A phenylalanine, with a methionine beside it, forms a nonpolar patch in an otherwise highly charged site on the target, a colicin D immunity protein domain-containing protein from Streptomyces.

The target sequence is: MDAAVPGPPAPVPAGSRMNPPRRRSWRTPADVAPDSAAAEQLRLLDGFASGRITAADFALGWHPARRASTANGERLHGPLYALFNEVFMLLEDYTHDPSLHEEGDLSDAELLAAVKSLGRG

The starting design, a 71-residue minibinder, is: SLLERMERQARKFVRRNPENEISEAEVEAFFSRAGDGFSFASAREFASLLKNPADARDAEFFLSEALKRAQ

This is the structural model for those sequences.
């Protein structure tokens, strides 16, 4: 079972994504329903990468949205799963509160560079 | 080192929620006992010690991914 996403019910066929949102299973950013918590994570990622939000706002928004995605039964696969896992791992080395910053944690600038690198990949 | 980084992040997961009942000393002992033998089973075992389910899932995922990337 993947620790970052809900446990797997059986995958649904790709053609079924034309059905109502009860499926809520996506492989690429384009597949994601715009009203989903996964879509919120994509908006946060884009906002941070483009400079619209700070690293702190990104970190503070990301974890609740990710946990909401899990709680909503949203399932991520393929490239989307890989992308969101990379973001999770980066943010585990980041803290929004500078008074809690530890040796080895990413700076705001390092986090931004890493996130931009993911977008090119 | 990988083990030091893993232990540091594991302590963060424990601190996130008071209902996680592991002490800092218990975390230290867990990682010391596992040593260079830290495995995917070790990651699952550590996660099982956390009472908060979201913290347990995150901890298992982080530790497993860290181990996978080091291989």
């Amino acid at each position: 079972m993947d620790a970052a996403v809900p446990g797997p019910p059986a995958p649904v066929p790709a053609g079924s994504r034309m059905n109502p949102p009860r499926r809520r299973s996506w492989r690429t950013p384009a597949d994601v329903a715009p009203d989903s918590a996964a879509a919120e994570q994509l908006r946060l990622l884009d906002g941070f990468a483009s400079g619209r939000i700070t690293a702190a706002d990104f970190a503070l928004g990301w974890h609740p949205a990710r946990r909401a995605s899990t709680a909503n039964g949203e399932r991520l696969h393929g490239p989307l799963y890989a992308l969101f896992n990379e973001v999770f791992m980066l943010l585990e080395d980041y803290t929004h509160d500078p008074s809690l910053h530890e040796e080895g944690d990413l700076s705001d600038a390092e986090l931004l560079a890493a996130v931009k690198s993911l977008g090119r990949g | 080192s990988l083990l030091e980084r893993m232990e540091r992040q594991a302590r963060k997961f424990v601190r996130r929620n008071p209902e996680n009942e592991i002490s800092e000393a218990e975390v230290e002992a867990f990682f010391s006992r596992a040593g260079d033998g830290f495995s995917f089973a070790s990651a699952r075992e550590f996660a099982s010690l956390l009472k908060n389910p979201a913290d347990a899932r995150d901890a298992e995922f982080f530790l497993s991914e860290a181990l996978k990337r080091a291989q």

The binder's fourth helix covers that patch, target Phe88 and Met89, and reaches target Arg66, Arg67 and Glu86. Its first helix faces an acidic stretch of the target, comprising helical Glu92 and Asp93 and loop residues Glu102 and Asp105. Each variant makes replacements in the running best, initially the starting design, and is compared with it. All structures and effects on binding are computed estimates that have not been tested by experiment.

## Methionine at position 16

The first variant has methionine in place of Arg16, a first-helix residue that pairs with target Glu92 but lies near the like charge of target Arg67. Predicted affinity is essentially unchanged, and the replacement is not kept. Methionine only grazes target His63, Thr95 and His96, and binder Gln9 loses its hydrogen bond to the target Glu92 backbone. Relief of repulsion may offset the lost attraction.

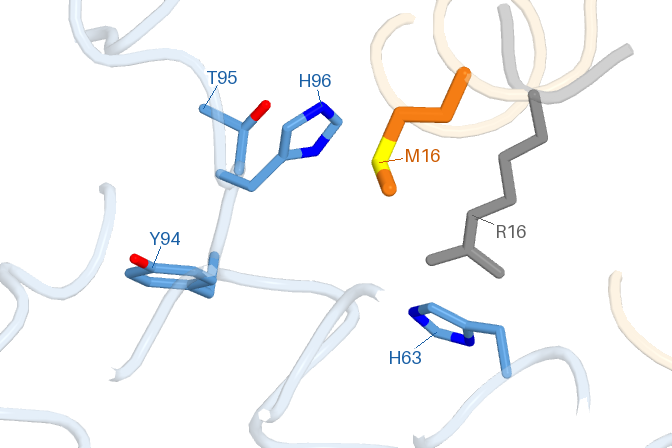
Methionine (orange) in place of Arg16 (gray, old binder overlaid on the new pose), with target His63, Tyr94, Thr95 and His96 in blue. In every panel, a dashed line is a polar contact in that particular model; the description keeps to bonds found in a majority of the models.

## Proline at 57 and tyrosine at 61

The fourth helix receives proline in place of Arg57, which brushes target Thr70, and tyrosine in place of Phe61, which rests against target Asn85 and Phe88. This variant ranks far worse and is dropped. No reliable bound arrangement emerges. Proline may disturb the helix, or the added hydroxyl may suit the patch poorly; the effects cannot be separated.

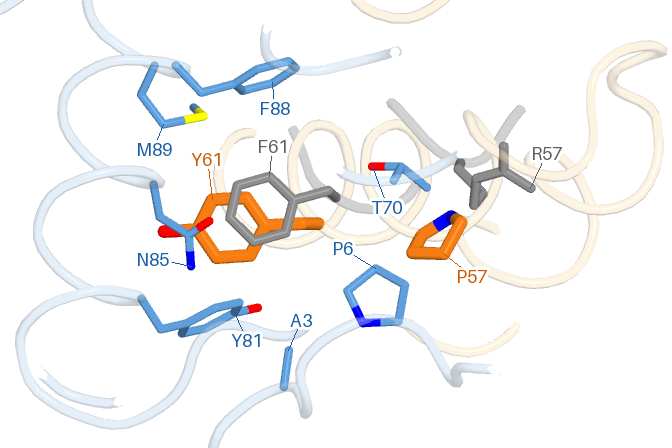
Proline and tyrosine in place of Arg57 and Phe61, with target residues including Thr70, Asn85 and Phe88.

## Tyrosine at position 69

Near the end of the fourth helix, binder Arg69 forms a salt bridge with target Glu86 and lies against target Met89. With tyrosine in its place, predicted affinity decreases sharply. The binder's placement becomes uncertain, plausibly because a neutral ring cannot reproduce the charge pairing.

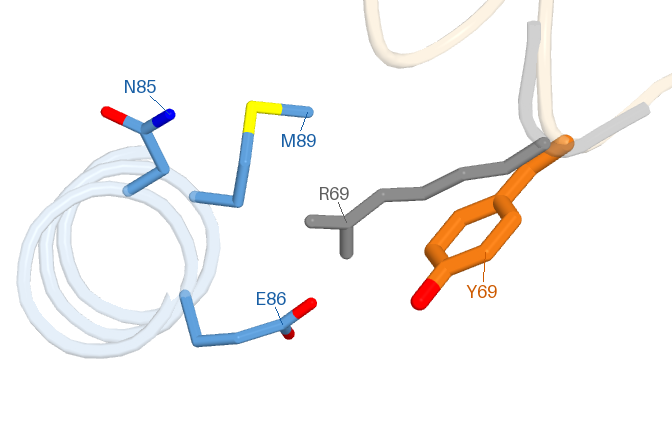
Tyrosine in place of Arg69, overlaid on the earlier pose beside target Asn85, Glu86 and Met89.

## Tyrosine at 58 and asparagine at 69

Here tyrosine stands in place of Asp58, which pairs with target Arg66 and Arg67 and touches target Phe88, and asparagine in place of Arg69, the partner of target Glu86. The modelled interaction gets much weaker. The complex has no dependable geometry, and lost charge pairing at either fourth-helix position could be responsible.

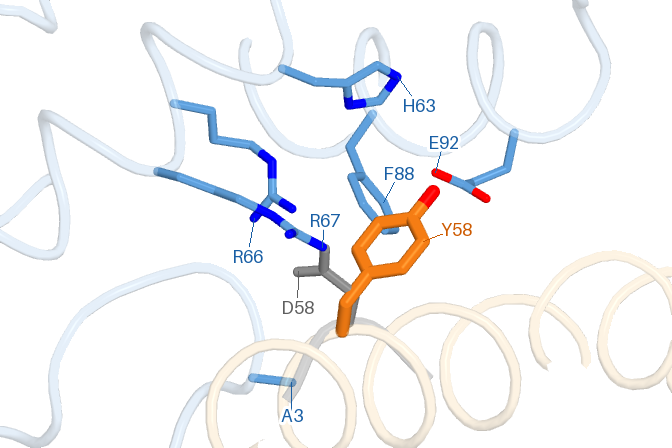
Tyrosine in place of Asp58, overlaid on the earlier pose near target Arg66, Arg67 and Phe88.

## Leucine at position 69

Leucine in place of Arg69 puts an aliphatic side chain where arginine meets target Glu86 and Met89. The design ranks far worse, with no trustworthy binding mode. Since leucine favors helices and could pack against methionine, the missing charge is the likelier cause.

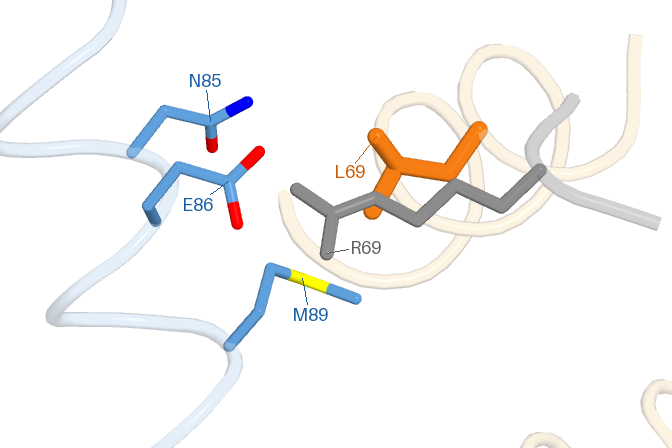
Leucine in place of Arg69, with target Asn85, Glu86 and Met89.

## Tryptophan at position 69

The same contacts with target Glu86 and Met89 are at issue with tryptophan in place of Arg69. This is expected to hurt greatly, and arginine stays. The binder cannot be placed with confidence, suggesting that a broad aromatic surface is no substitute for the salt bridge.

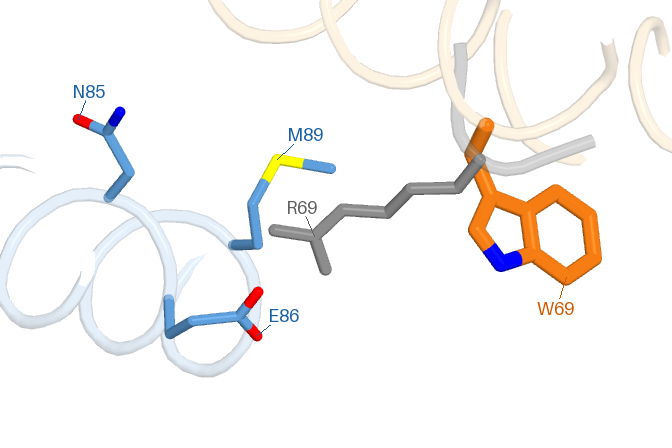
Tryptophan in place of Arg69, beside target Asn85, Glu86 and Met89.

## Valine at position 12

On the first helix, valine goes in place of Lys12, the salt-bridge partner of target Asp105. The ranking hardly moves, so lysine remains. Valine makes no lasting target contact, and binder Gln9 again loses its bond to the target Glu92 backbone. Both interactions appear dispensable in this setting.

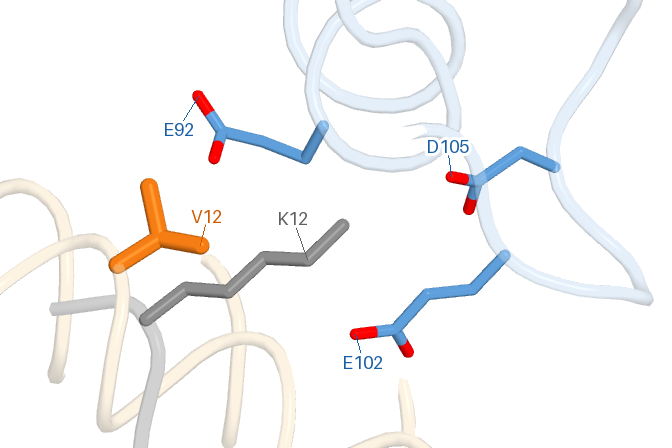
Valine in place of Lys12, with target Glu92, Glu102 and Asp105.

## Phenylalanine at 58 and methionine at 61

This variant combines phenylalanine in place of Asp58, which bridges target Arg66 and Arg67, with methionine in place of Phe61, which contacts target Asn85 and Phe88. The modelled interface deteriorates severely, and both are discarded. No convincing complex is obtained. Depriving the target arginines of a carboxylate is a plausible cause, although losing the ring at 61 may also matter.

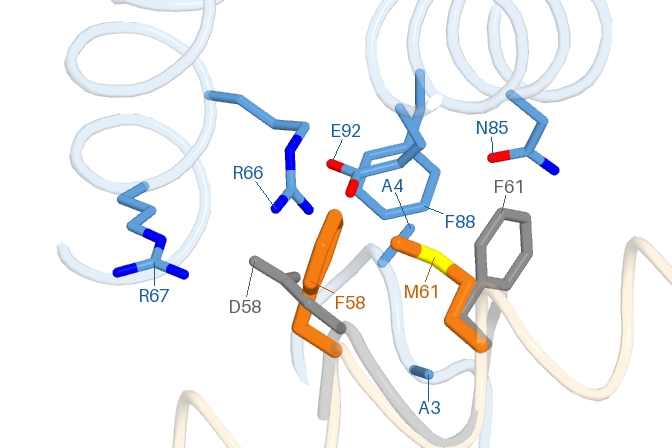
Phenylalanine and methionine in place of Asp58 and Phe61, overlaid on the earlier pose near target Arg66, Arg67 and Phe88.

## Asparagine at position 5

Early in the first helix, binder Arg5 pairs with target Asp93. Asparagine in place of Arg5 leaves predicted affinity about level and is not adopted. The shorter side chain has no persistent partner, which suggests that this salt bridge contributes little overall.

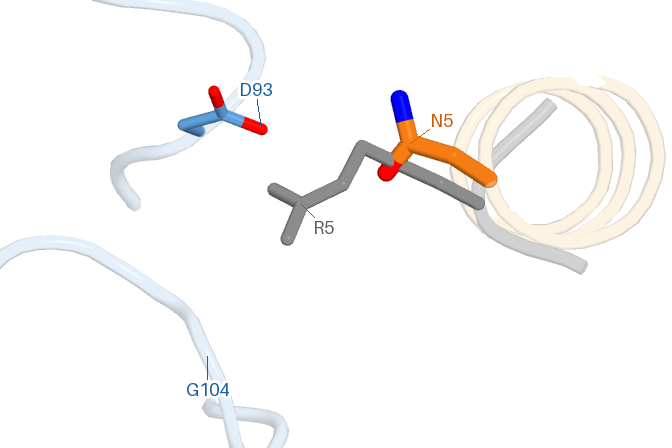
Asparagine in place of Arg5, with target Asp93 and Gly104.

## Tyrosine at 8 and tryptophan at 62

Tyrosine in place of Arg8, which pairs with target Glu102 and Asp105, accompanies tryptophan in place of Phe62, which sits against target Phe88, Met89 and Glu92. The modelled interaction is about as strong as before, and neither is retained. Tyrosine contacts target Glu102 and hydrogen-bonds to the target Leu100 backbone, while tryptophan keeps the old ring's partners. These contacts may balance the lost salt bridges.

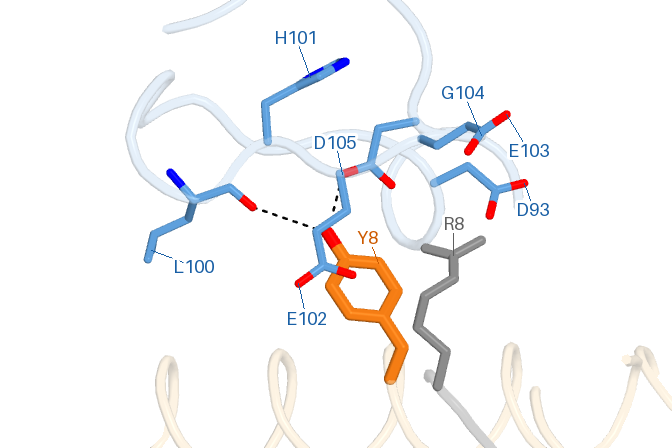
Tyrosine in place of Arg8, with target Asp93 and the loop from Leu100 to Asp105.

## Lysine at 60 and valine at 69

The fourth helix takes lysine in place of Glu60, which has no regular target contact, and valine in place of Arg69, which engages target Glu86 and Met89. Predicted affinity decreases steeply, and the bound orientation is unresolved. The earlier single replacements implicate the loss of Arg69, though a cost from the charge reversal at 60 cannot be excluded.

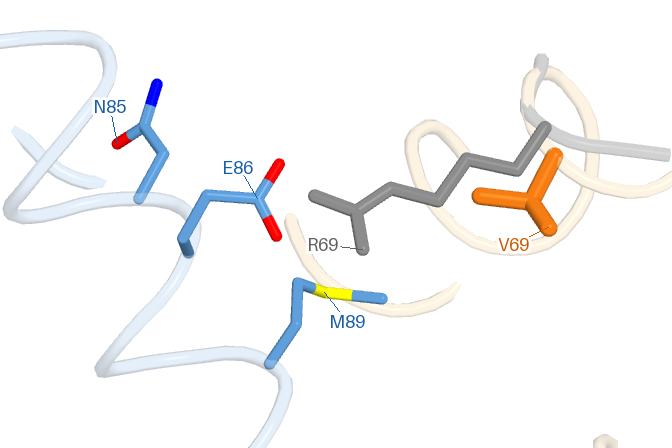
Valine in place of Arg69, overlaid on the earlier pose with target Asn85, Glu86 and Met89.

## Lysine at position 44

Lysine in place of Arg44 alters a third-helix residue with no stable contact to the target. The variant ranks about the same, leaving the starting design as the running best. Lysine also stays clear of the target, and preserving the charge probably disturbs little.

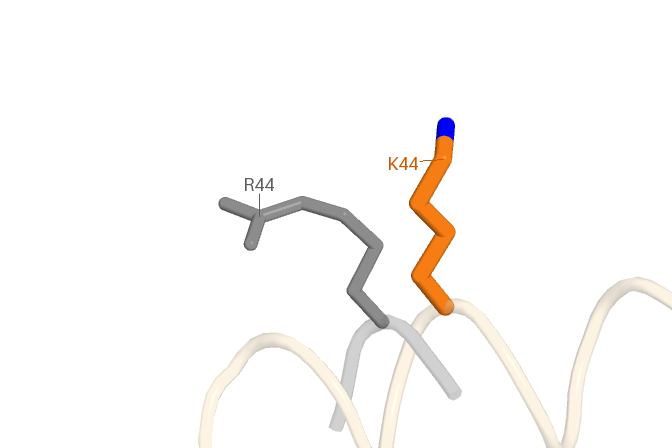
Lysine in place of Arg44, with no target residue near enough to draw.

## Histidine at 13 and valine at 60

Histidine comes in place of Phe13, a first-helix residue that skims target Phe88 and Glu92, together with valine in place of the noncontacting Glu60. The modelled interface improves, and this variant becomes the running best. Histidine only brushes target Glu92, and valine finds no partner.

Elsewhere, binder Arg8 now touches target Gly104, binder Arg11 pairs with target Glu102, and binder Lys12 meets target Tyr94, while binder Gln9 loses its backbone partner. The first helix may settle more favorably against the target loop, but neither replacement can be credited alone.

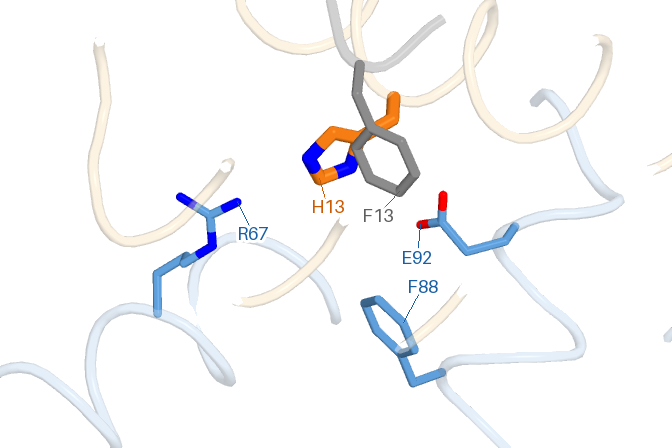
Histidine in place of Phe13, with target Arg67, Phe88 and Glu92.

## Asparagine at position 55

On the fourth helix, binder Asp55 forms a salt bridge with target Arg67. With asparagine in its place, the modelled interaction gets far weaker. No reliable complex remains. Because asparagine nearly preserves the shape, negative charge near target Arg67 is probably what matters.

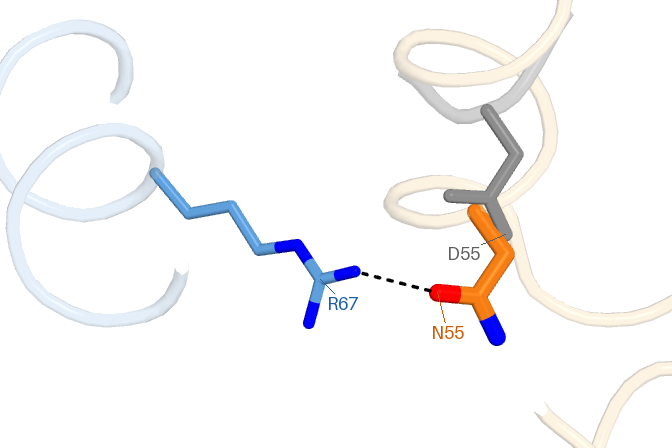
Asparagine in place of Asp55, beside target Arg67.

## Lysine at position 15

Lysine in place of Arg15 changes a first-helix residue that leans on target Leu100 and pairs with target Glu102. Predicted affinity holds steady, and the running best stands. Lysine preserves both contacts, so either cation seems adequate. Among nearby shifts, binder His13 gains a hydrogen bond to target Glu92 as binder Arg16 loses its salt bridge there.

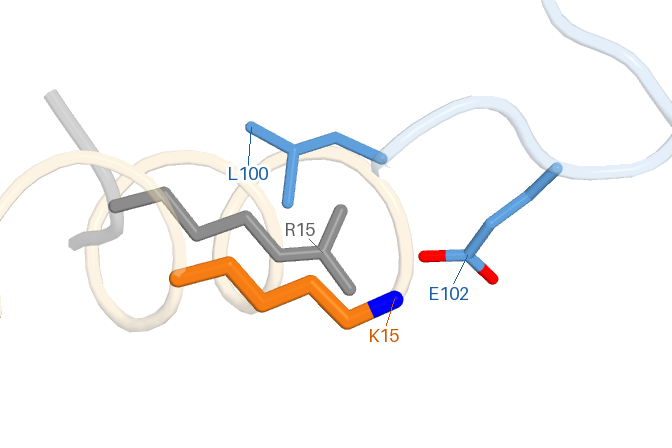
Lysine in place of Arg15, with target Leu100 and Glu102.

## Valine at position 9

In the running best, binder Gln9 lies against target Glu92 and Asp93 and hydrogen-bonds to the latter. With valine in place of Gln9, predicted affinity increases greatly, and the replacement is carried forward.

Valine keeps the packing against target Glu92. Binder Arg8 gains a salt bridge to target Asp93 and binder His13 a hydrogen bond to target Glu92, while binder Lys12 loses packing against target Asp105. A compact side chain may give its neighbors better access to these acids. The same new bonds appear with lysine at 15 without benefit, however, so they do not fully explain the gain.

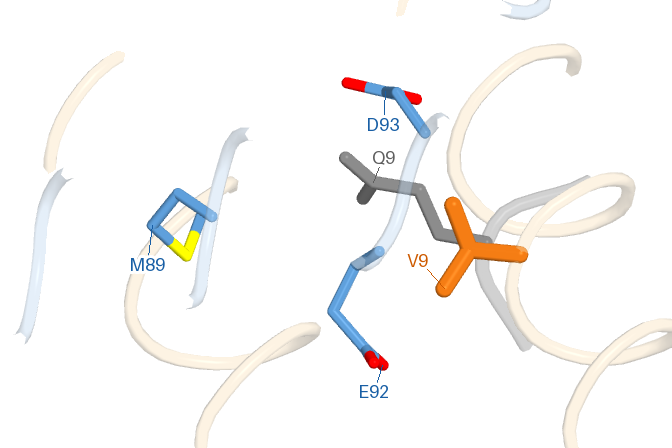
Valine in place of Gln9, with target Met89, Glu92 and Asp93.

## Proline at position 69

The next variant has proline in place of Arg69, which still pairs with target Glu86. It ranks far worse and is set aside. Proline makes no sustained target contact, and binder Arg16 and Asp55 lose their salt bridges, although binder Arg5 and Glu65 gain hydrogen bonds. Lost charge is again the likely cause, perhaps compounded by helix distortion.

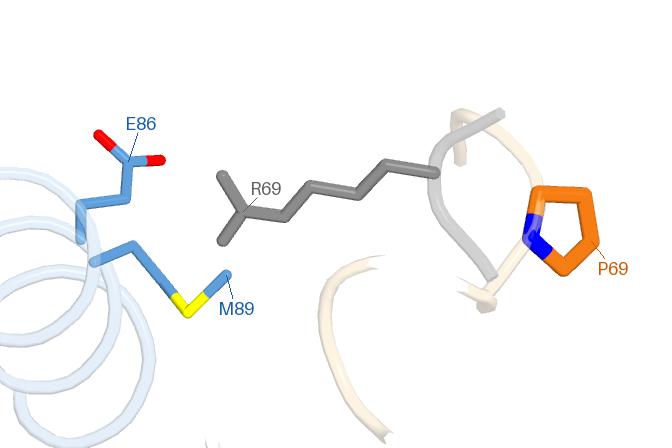
Proline in place of Arg69, with target Glu86 and Met89.

## Tryptophan at position 5

Tryptophan in place of Arg5, the salt-bridge partner of target Asp93, is expected to hurt substantially and is not kept. Yet the ring contacts target Met89 and hydrogen-bonds to target Asp93, and binder Arg69 regains contact with that methionine. These contacts do not explain the decline. Asparagine's neutrality in the starting design hints at bulk rather than lost charge.

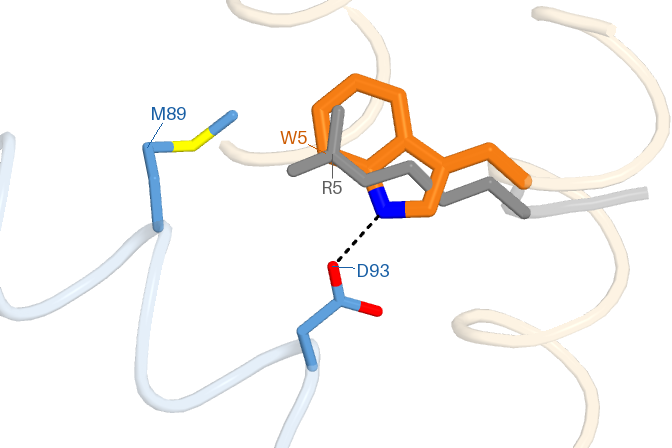
Tryptophan in place of Arg5, with target Met89 and Asp93.

## Glutamate at 54 and methionine at 65

The fourth helix receives glutamate in place of Ala54, which touches target Arg67, and methionine in place of Glu65, which touches target Met89. The ranking is much the same, and neither is adopted. Both contacts persist, and glutamate adds a salt bridge to target Arg67, while binder Asp55 and Arg16 lose their salt bridges. The new carboxylate may simply take over the role of binder Asp55.

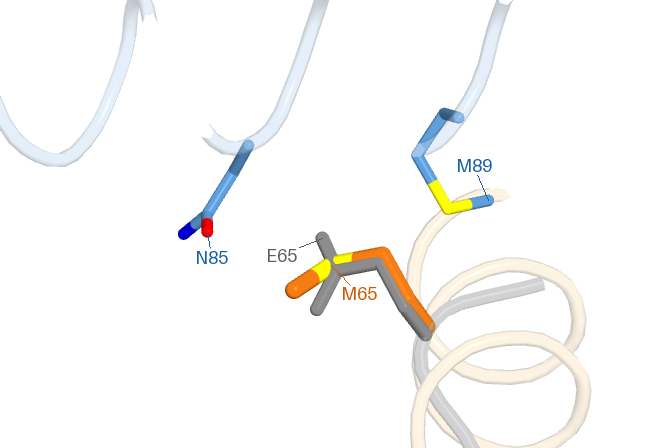
Methionine in place of Glu65, with target Asn85 and Met89.

## The resulting design

The best design overall ranks far better than the start and carries valine in place of Gln9, histidine in place of Phe13 and valine in place of Glu60. Its interface is predicted with confidence.

Its sequence is: SLLERMERVARKHVRRNPENEISEAEVEAFFSRAGDGFSFASAREFASLLKNPADARDAVFFLSEALKRAQ

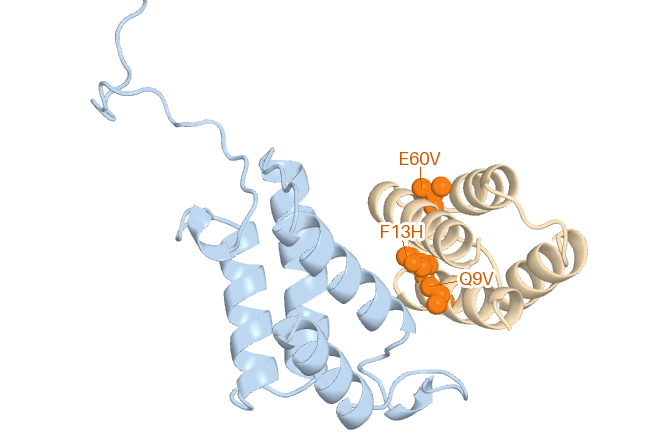
The final complex, with the target pale blue, the binder pale orange and the side chains that differ from the start as orange spheres.

The predictions favor a fourth helix that covers the nonpolar patch and matches the charges on either side. Binder Phe61 and Phe62 supply aromatic packing around target Phe88 and Met89, although neither is varied alone. The clearest preferences are for arginine at binder position 69, facing target Glu86, and an acid at 55, facing target Arg67. Binder Asp58 probably serves similarly at target Arg66 and Arg67, but that evidence comes from paired replacements.

On the first helix, the predictions favor compact valine at 9 against target Glu92, and histidine at 13 in combination with fourth-helix valine at 60. Basic side chains at binder positions 5, 8, 11, 12, 15 and 16 complement the target's acidic stretch, though several appear individually dispensable. The changes to avoid, on this computed evidence, are tryptophan at 5, proline in the fourth helix, and neutral residues in place of the charges at 55, 69 and probably 58.